# Substitutions in a minibinder against bacterial pantoate–beta-alanine ligase (AMP-forming)

Target sequence: MSSRNVYLSPEQRAQSTVLYRALQRAKALVESGERDARKIIAEMQQLIATASEAKIDYIEIVSTKDLQPIERLDGQVLIALAVYFGKARLIDNIILEISGAHVREIAALP

Starting binder: MSASEELFELAQKDLSPEEFEKEFKKIAKKYGSKRIKIVMDAMDPETKDILEKNPNFKKFIKKI

The two are predicted to dock like this:
């Protein structure tokens, strides 16, 4: 039985940058002092909505310690999303370390 | 113990497909399927590769 590859159309490929842009928007909000997870997720949702072929699987902000949802960002948090373009499921995330006003992006979960 | 730690430990066990499914379902019920998806999507490439090489894990993660 042959394997099937999942392909993005040229239009879908162009739209797929929206995941990165949503994460960069979220990072910018946190850097500016925003700590309300609902507001950050709403901003990400609005940006992804500009990609007509995108269908959100999830957008979540969680503590890296227990991966439970977090309402106000503090400490080490994972901002993650998964989005469908047709049958293709694309994922992306960033990890931020928040200590008071200081915000730093971290490479990956252990 | 975190969700990622429980999944990693499960993947290291030498279990039959039936035993693996039973244990995986317990973890998924405990944390919720959405959180398990997030854990899997966010794992570092080395750990994810170890988990995905387990044929039982690959099969059952697609079902949540």
């Amino acid at each position: 039985m042959s394997s099937r590859n999942v392909y993005l159309s040229p239009e879908q490929r162009a739209q797929s940058t929206v995941l990165y842009r949503a994460l960069q928007r979220a990072k910018a909000l946190v850097e500016s002092g925003e700590r309300d997870a609902r507001k950050i997720i709403a901003e990400m949702q609005q940006l992804i909505a500009t990609a007509s072929e995108a269908k959100i699987d999830y957008i979540e902000i969680v503590s890296t310690k227990d991966l439970q949802p977090i309402e106000r960002l503090d400490g080490q948090v994972l901002i993650a999303l998964a989005v469908y373009f047709g049958k293709a499921r694309l994922i992306d995330n960033i990890i931020l370390e928040i200590s008071g006003a200081h915000v730093r992006e971290i490479a990956a979960l252990p | 113990m975190s969700a990622s730690e429980e999944l990693f430990e499960l993947a290291q066990k030498d279990l039959s497909p039936e035993e693996f499914e039973k244990e995986f379902k317990k973890i998924a019920k405990k944390y919720g399927s959405k959180r398990i998806k997030i854990v899997m999507d966010a794992m570092d490439p080395e750990t994810k590769d170890i988990l995905e090489k387990n044929p039982n894990f690959k099969k059952f993660i697609k079902k949540i």

All structures and binding effects here are model predictions, and experiments might show something different.

## Valine in place of Lys37, glutamate in place of Asp44

Problem: How does the binder fare with these substitutions, in helix 3 and a loop?

Solution: Predicted binding is about the same, so the parent sequence stays. Valine cannot keep Lys37's salt bridge with target Asp57, while Asp44 has no steady contact to lose. The mutant's placement is uncertain, which limits interpretation.

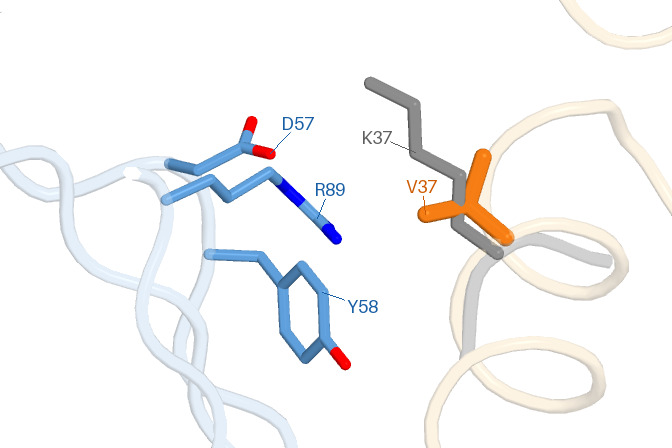
Valine in place of binder Lys37, with the old side chain gray, the new one orange, and target Asp57, Tyr58 and Arg89 blue. Each close-up shows one of several predicted models, with close polar atoms joined by dashes; the discussion ignores those that don't recur across predictions.

## Leucine in place of Val39

Problem: What does a longer hydrophobic side chain do here in helix 3?

Solution: Predicted binding is stronger, and this mutant becomes the parent sequence. Both residues pack against target Leu67, so leucine may simply fit it better. The gain comes despite binder Arg35 and Asp41 losing their packing on target Gln68 and Tyr58, respectively, and binder Lys37 nearing the like-charged target Arg89.

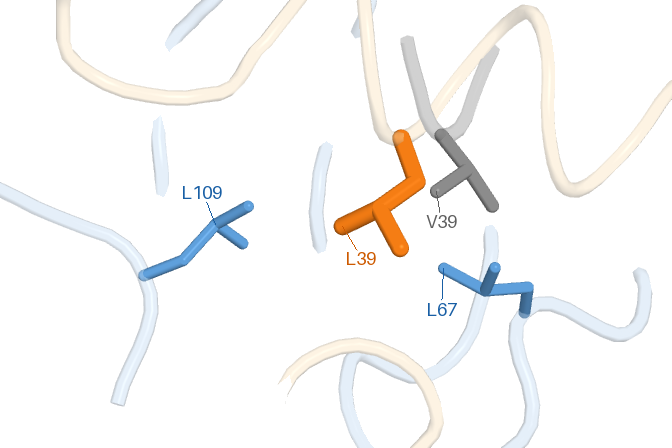
Leucine in place of binder Val39, with target Leu67 and Leu109.

## Arginine in place of Tyr31

Problem: What if this aromatic residue in helix 2 becomes positively charged?

Solution: The substitution is predicted to be harmless, but is not kept. Tyrosine rests against target Asp66, whereas arginine only grazes target Gln68. Binder Asp41 regains its packing on target Tyr58, perhaps compensating.

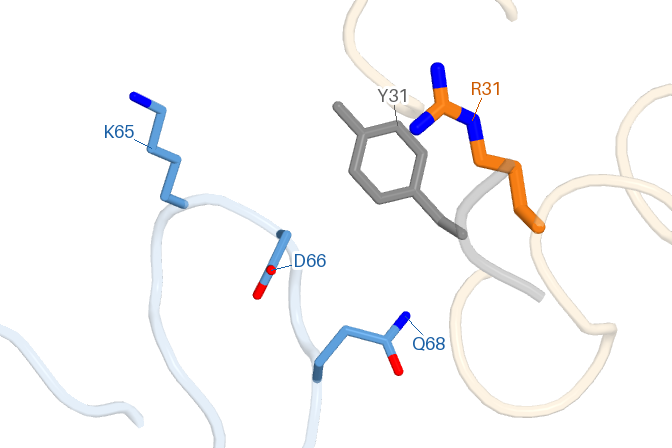
Arginine in place of binder Tyr31, with target Lys65, Asp66 and Gln68.

## Asparagine in place of Ile38

Problem: Can a polar amide serve at this helix 3 position?

Solution: The calculation strongly disfavors it, and the parent sequence stays. Isoleucine packs against target Tyr58 and Glu60, on the strands, while the mutant has no reliable placement. Asparagine probably lacks the nonpolar surface needed to cover them.

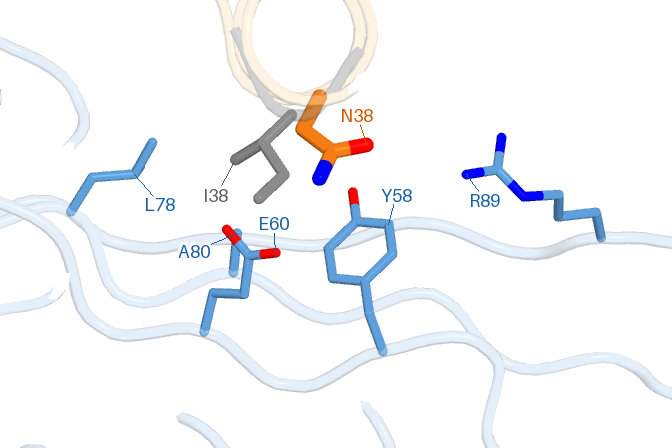
Asparagine in place of binder Ile38, with target Tyr58, Glu60, Leu78, Ala80 and Arg89.

## Glycine in place of Arg35

Problem: What follows from removing this helix 3 side chain?

Solution: Predicted binding is much stronger, making this the new parent sequence. Arginine forms a salt bridge with target Glu60 and packs against target Leu67 and Pro69; glycine just brushes Leu67. Binder Tyr31 now packs on Leu67, suggesting that the freed space is worth more than arginine's contacts.

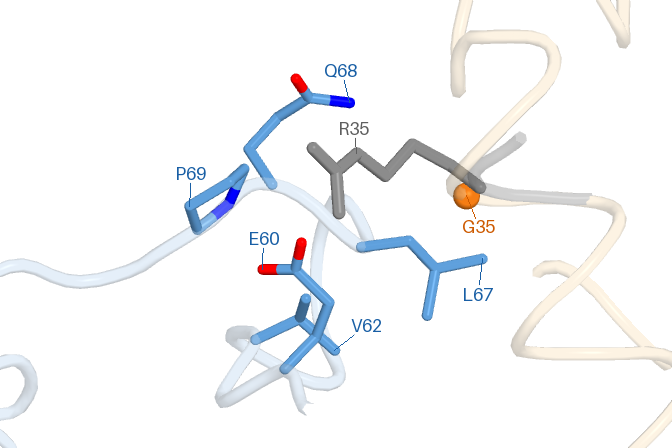
Glycine in place of binder Arg35, with target Glu60, Val62, Leu67, Gln68 and Pro69.

## Arginine in place of Lys37

Problem: Does the kind of positive side chain matter here?

Solution: Predicted affinity hardly moves, and lysine stays. Both residues pair with target Asp57 and lie near the positive target Arg89, so attraction and repulsion probably balance similarly. A new contact between binder Ala3 and target Leu67 brings no evident benefit.

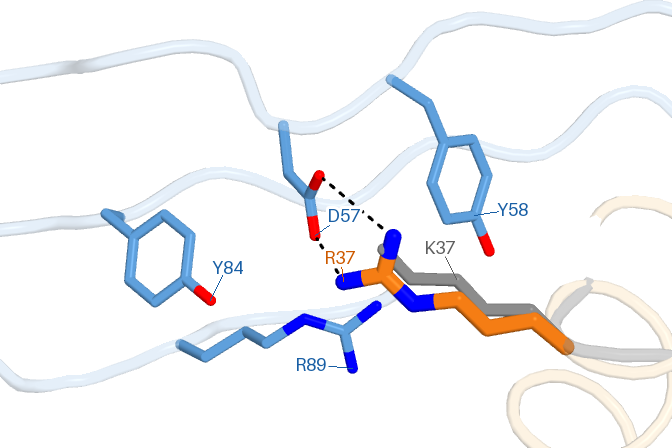
Arginine in place of binder Lys37, with target Asp57, Tyr58, Tyr84 and Arg89.

## Glutamate in place of Tyr31, arginine in place of Ala42

Problem: What happens when both binder positions become charged?

Solution: The pair is expected to reduce affinity sharply and is dropped. In the parent sequence, Tyr31 packs against target Asp66 and Leu67 and makes a backbone hydrogen bond with target Gln68, while Ala42 packs against target Leu78. The mutant cannot be placed confidently. Glutamate might repel Asp66, or arginine might crowd Leu78; their effects cannot be separated.

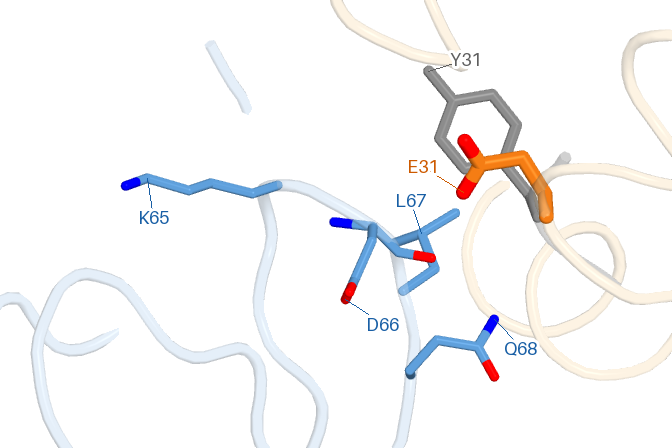
Glutamate in place of binder Tyr31, laid onto the parent's pose, with target Lys65, Asp66, Leu67 and Gln68.

## Alanine in place of Lys37

Problem: How does the binder respond to a small, neutral residue here?

Solution: The substitution is predicted to be harmless, and the parent sequence stays. Alanine makes no steady contact, giving up both the salt bridge with target Asp57 and the closeness to target Arg89. The two losses may cancel.

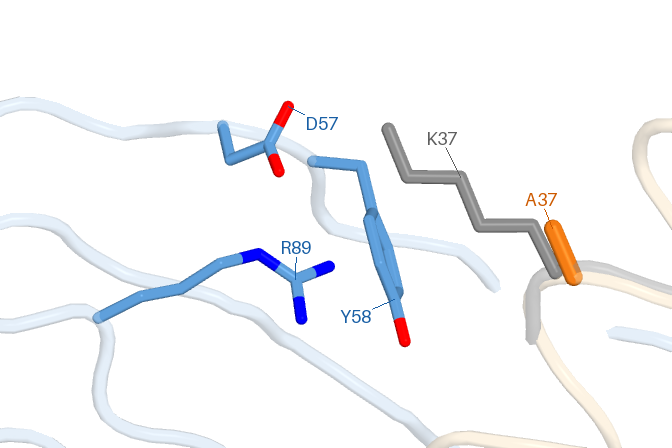
Alanine in place of binder Lys37, with target Asp57, Tyr58 and Arg89.

## Alanine in place of Gly35, valine in place of Lys37

Problem: What do two small hydrophobic residues do in helix 3?

Solution: Together they are predicted to impair binding and are not kept. Ala35 packs against target Leu67, and binder Tyr31 loses that contact. Val37 gives up the salt bridge with target Asp57 and only skims target Tyr58 and Arg89. Crowding at position 35 would fit the arginine result, but this mutant does not isolate it.

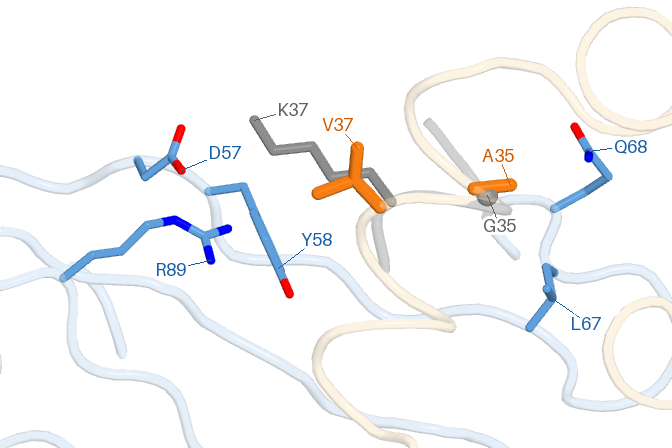
Alanine in place of binder Gly35 and valine in place of Lys37, with target Asp57, Tyr58, Leu67, Gln68 and Arg89.

## Lysine in place of Ser2, aspartate in place of Lys37

Problem: What comes of adding a charge in the binder's opening loop and reversing one in helix 3?

Solution: Predicted binding is weaker, so the parent sequence stays. Lys2 loses serine's faint contact with target Pro110, and Asp37 cannot pair with target Asp57. Binder Met1 gains packing on target Thr64, Leu67 and Leu109, evidently not enough. Repulsion from Asp57 is possible, but either substitution could be responsible.

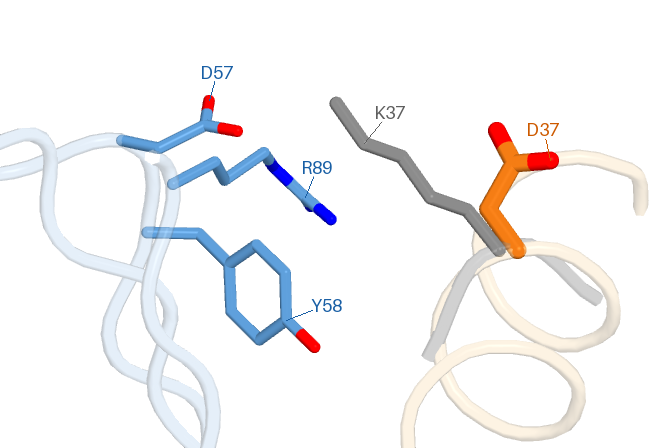
Aspartate in place of binder Lys37, with target Asp57, Tyr58 and Arg89.

## Aspartate in place of Tyr31

Problem: What does a short acidic side chain do here on its own?

Solution: It is predicted to be very harmful and is dropped. No dependable pose remains to compare with tyrosine's contacts on target Asp66, Leu67 and Gln68. Since arginine is tolerated in an earlier parent sequence, negative charge near Asp66 may matter as well as the missing ring.

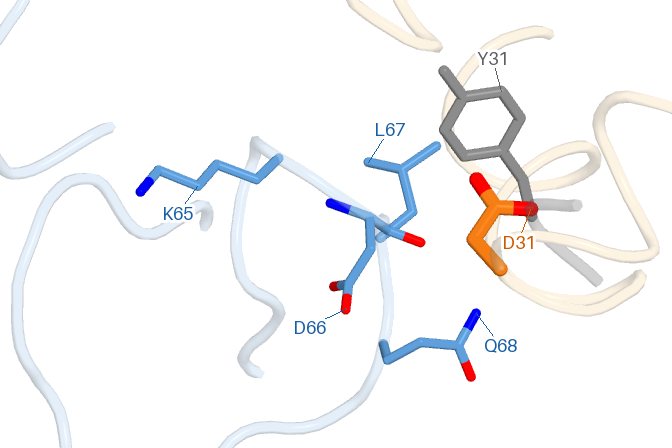
Aspartate in place of binder Tyr31, laid onto the parent's pose, with target Lys65, Asp66, Leu67 and Gln68.

## Isoleucine in place of Ala28, tyrosine in place of Glu52

Problem: What is the effect of bulkier residues in binder helices 2 and 4?

Solution: The pair is expected to enhance affinity, and the mutant becomes the parent sequence. Neither position steadily touches the target before or after, so contacts do not explain the gain, and neither substitution can take sole credit.

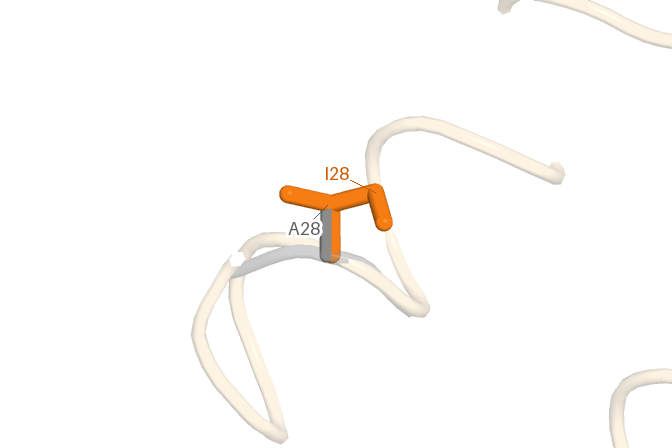
Isoleucine in place of binder Ala28, with no target residue close enough to draw.

## Arginine in place of Lys37, with Ile28 and Tyr52 present

Problem: How does this substitution behave in the current parent sequence?

Solution: Predicted binding is again about the same, and lysine stays. Neither residue now holds a steady target contact, further suggesting that the salt bridge with target Asp57 is dispensable.

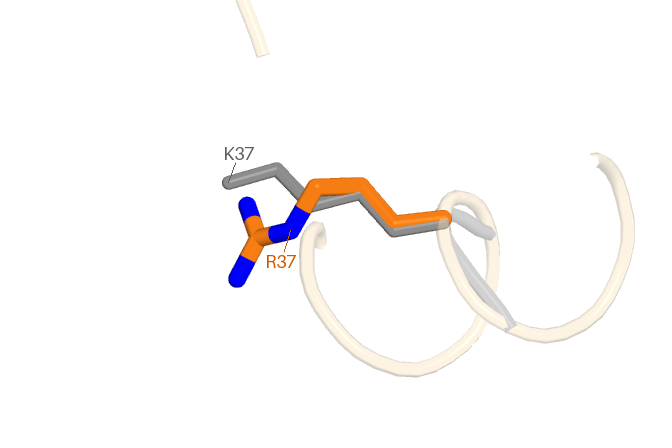
Arginine in place of binder Lys37, with no target residue near enough to show.

## Methionine in place of Ile38, arginine in place of Asp41

Problem: How do two longer side chains in helix 3 fare?

Solution: The calculation heavily disfavors the pair, which is dropped. Asp41 hydrogen-bonds to target Tyr58, packs against it and target Ile91, and forms a salt bridge with target Arg89. Arginine keeps only the Tyr58 packing. The binder shifts, and position 38 trades target Tyr58 and Glu60 for Val62 and Leu78.

Binder Lys34 loses its salt bridge with target Glu60, and binder Ala42 leaves Leu78. New packing of binder Tyr31, Leu39 and Thr47 on target Lys65, Leu109 and Pro110, respectively, does not compensate. Repulsion from Arg89 is a plausible cause, though methionine may contribute.

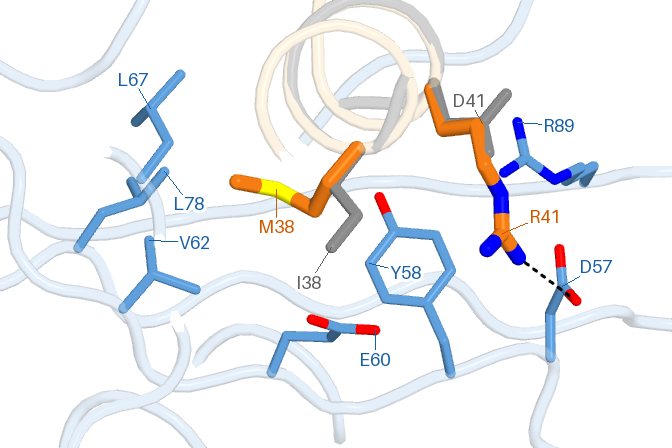
Methionine in place of binder Ile38 and arginine in place of Asp41, with the old binder laid onto the new pose near target Tyr58, Glu60, Val62, Leu78 and Arg89.

## Arginine in place of Lys58

Problem: Does exchanging basic residues in binder helix 5 matter?

Solution: The calculation is indifferent, and lysine stays. The charge is preserved, and neither side chain steadily touches the target.

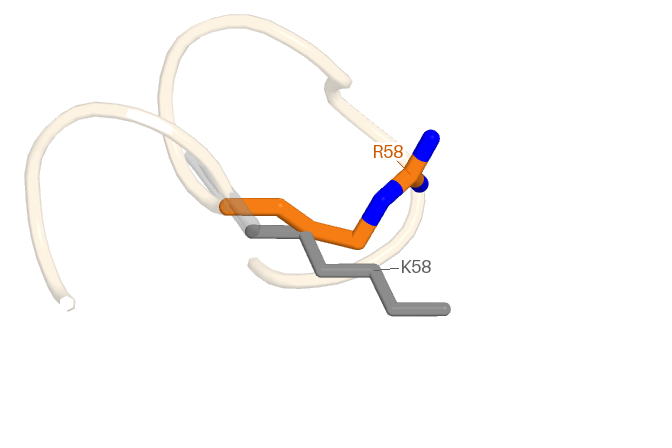
Arginine in place of binder Lys58, with no target residue within drawing range.

## Glutamate in place of Lys34, methionine in place of Ile38

Problem: What does a charge reversal in helix 3 do alongside methionine?

Solution: The combination is predicted to impair binding and is not kept. Lys34 packs against target Glu60 and forms a salt bridge with it; glutamate does neither. Met38 keeps target Tyr58 and Glu60 and adds Val62, while binder Asp41 loses its Tyr58 packing. The broken charge pair may explain the decline, but methionine is never tested alone.

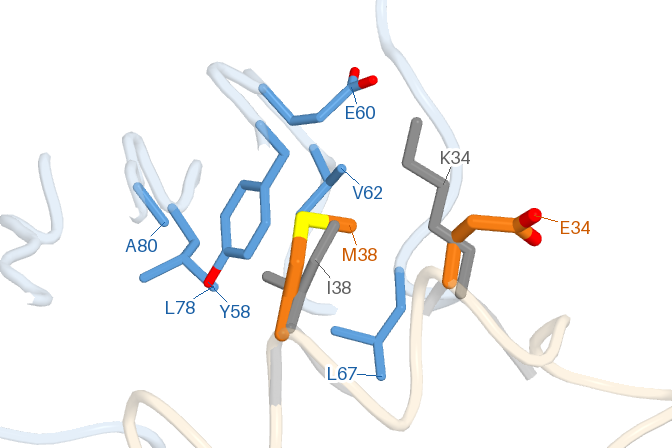
Glutamate in place of binder Lys34 and methionine in place of Ile38, with target Tyr58, Glu60, Val62, Leu67, Leu78 and Ala80.

## Serine in place of Glu9

Problem: What happens when binder helix 1 loses this negative charge?

Solution: Predicted binding is essentially unchanged, and the parent sequence stays. Neither residue makes steady contact with the target.

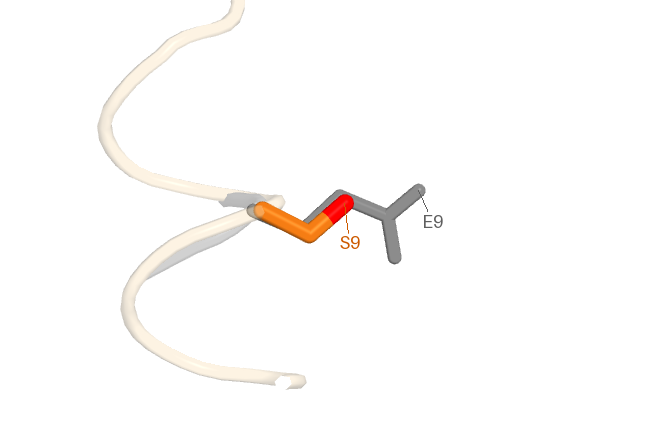
Serine in place of binder Glu9, with no target residue close enough to appear.

## What the target wants from a binder

The best design carries Ile28, Gly35, Leu39 and Tyr52. Its predicted binding is much stronger than the starting binder's, and its interface is modelled with confidence.

Final binder: MSASEELFELAQKDLSPEEFEKEFKKIIKKYGSKGIKILMDAMDPETKDILYKNPNFKKFIKKI

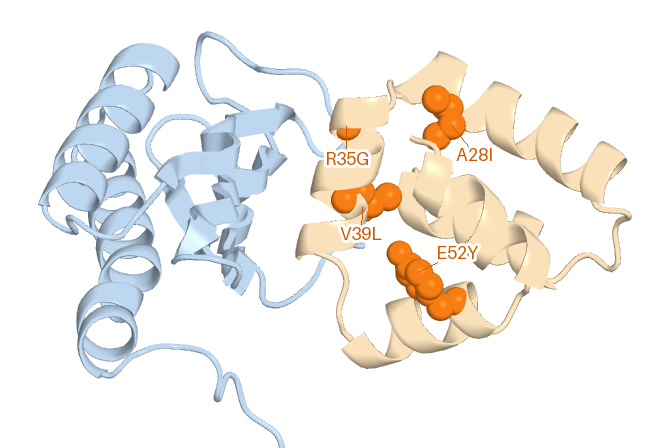
The whole final complex, with the target pale blue, the binder pale orange, and side chains that differ from the start as orange spheres.

The predictions favor an interface carried by binder helix 3 and Tyr31. Hydrophobic side chains suit its core: Ile38 on target Tyr58 and Glu60, Leu39 on target Leu67, and the small Ala42 on target Leu78. Glycine is favored at position 35, apparently leaving room for Tyr31 to reach Leu67. Complementary charges complete the fit, with binder Lys34 pairing with target Glu60 and binder Asp41 with target Arg89. Position 37 accepts lysine, arginine or alanine, and the Ile28 and Tyr52 pair is favored without touching the target.

The calculations argue most clearly against aspartate at binder position 31, asparagine at 38 and arginine at 35. Charge reversals at 34, 37 and 41, and arginine at 42, also look unfavorable, though each is seen only alongside another substitution.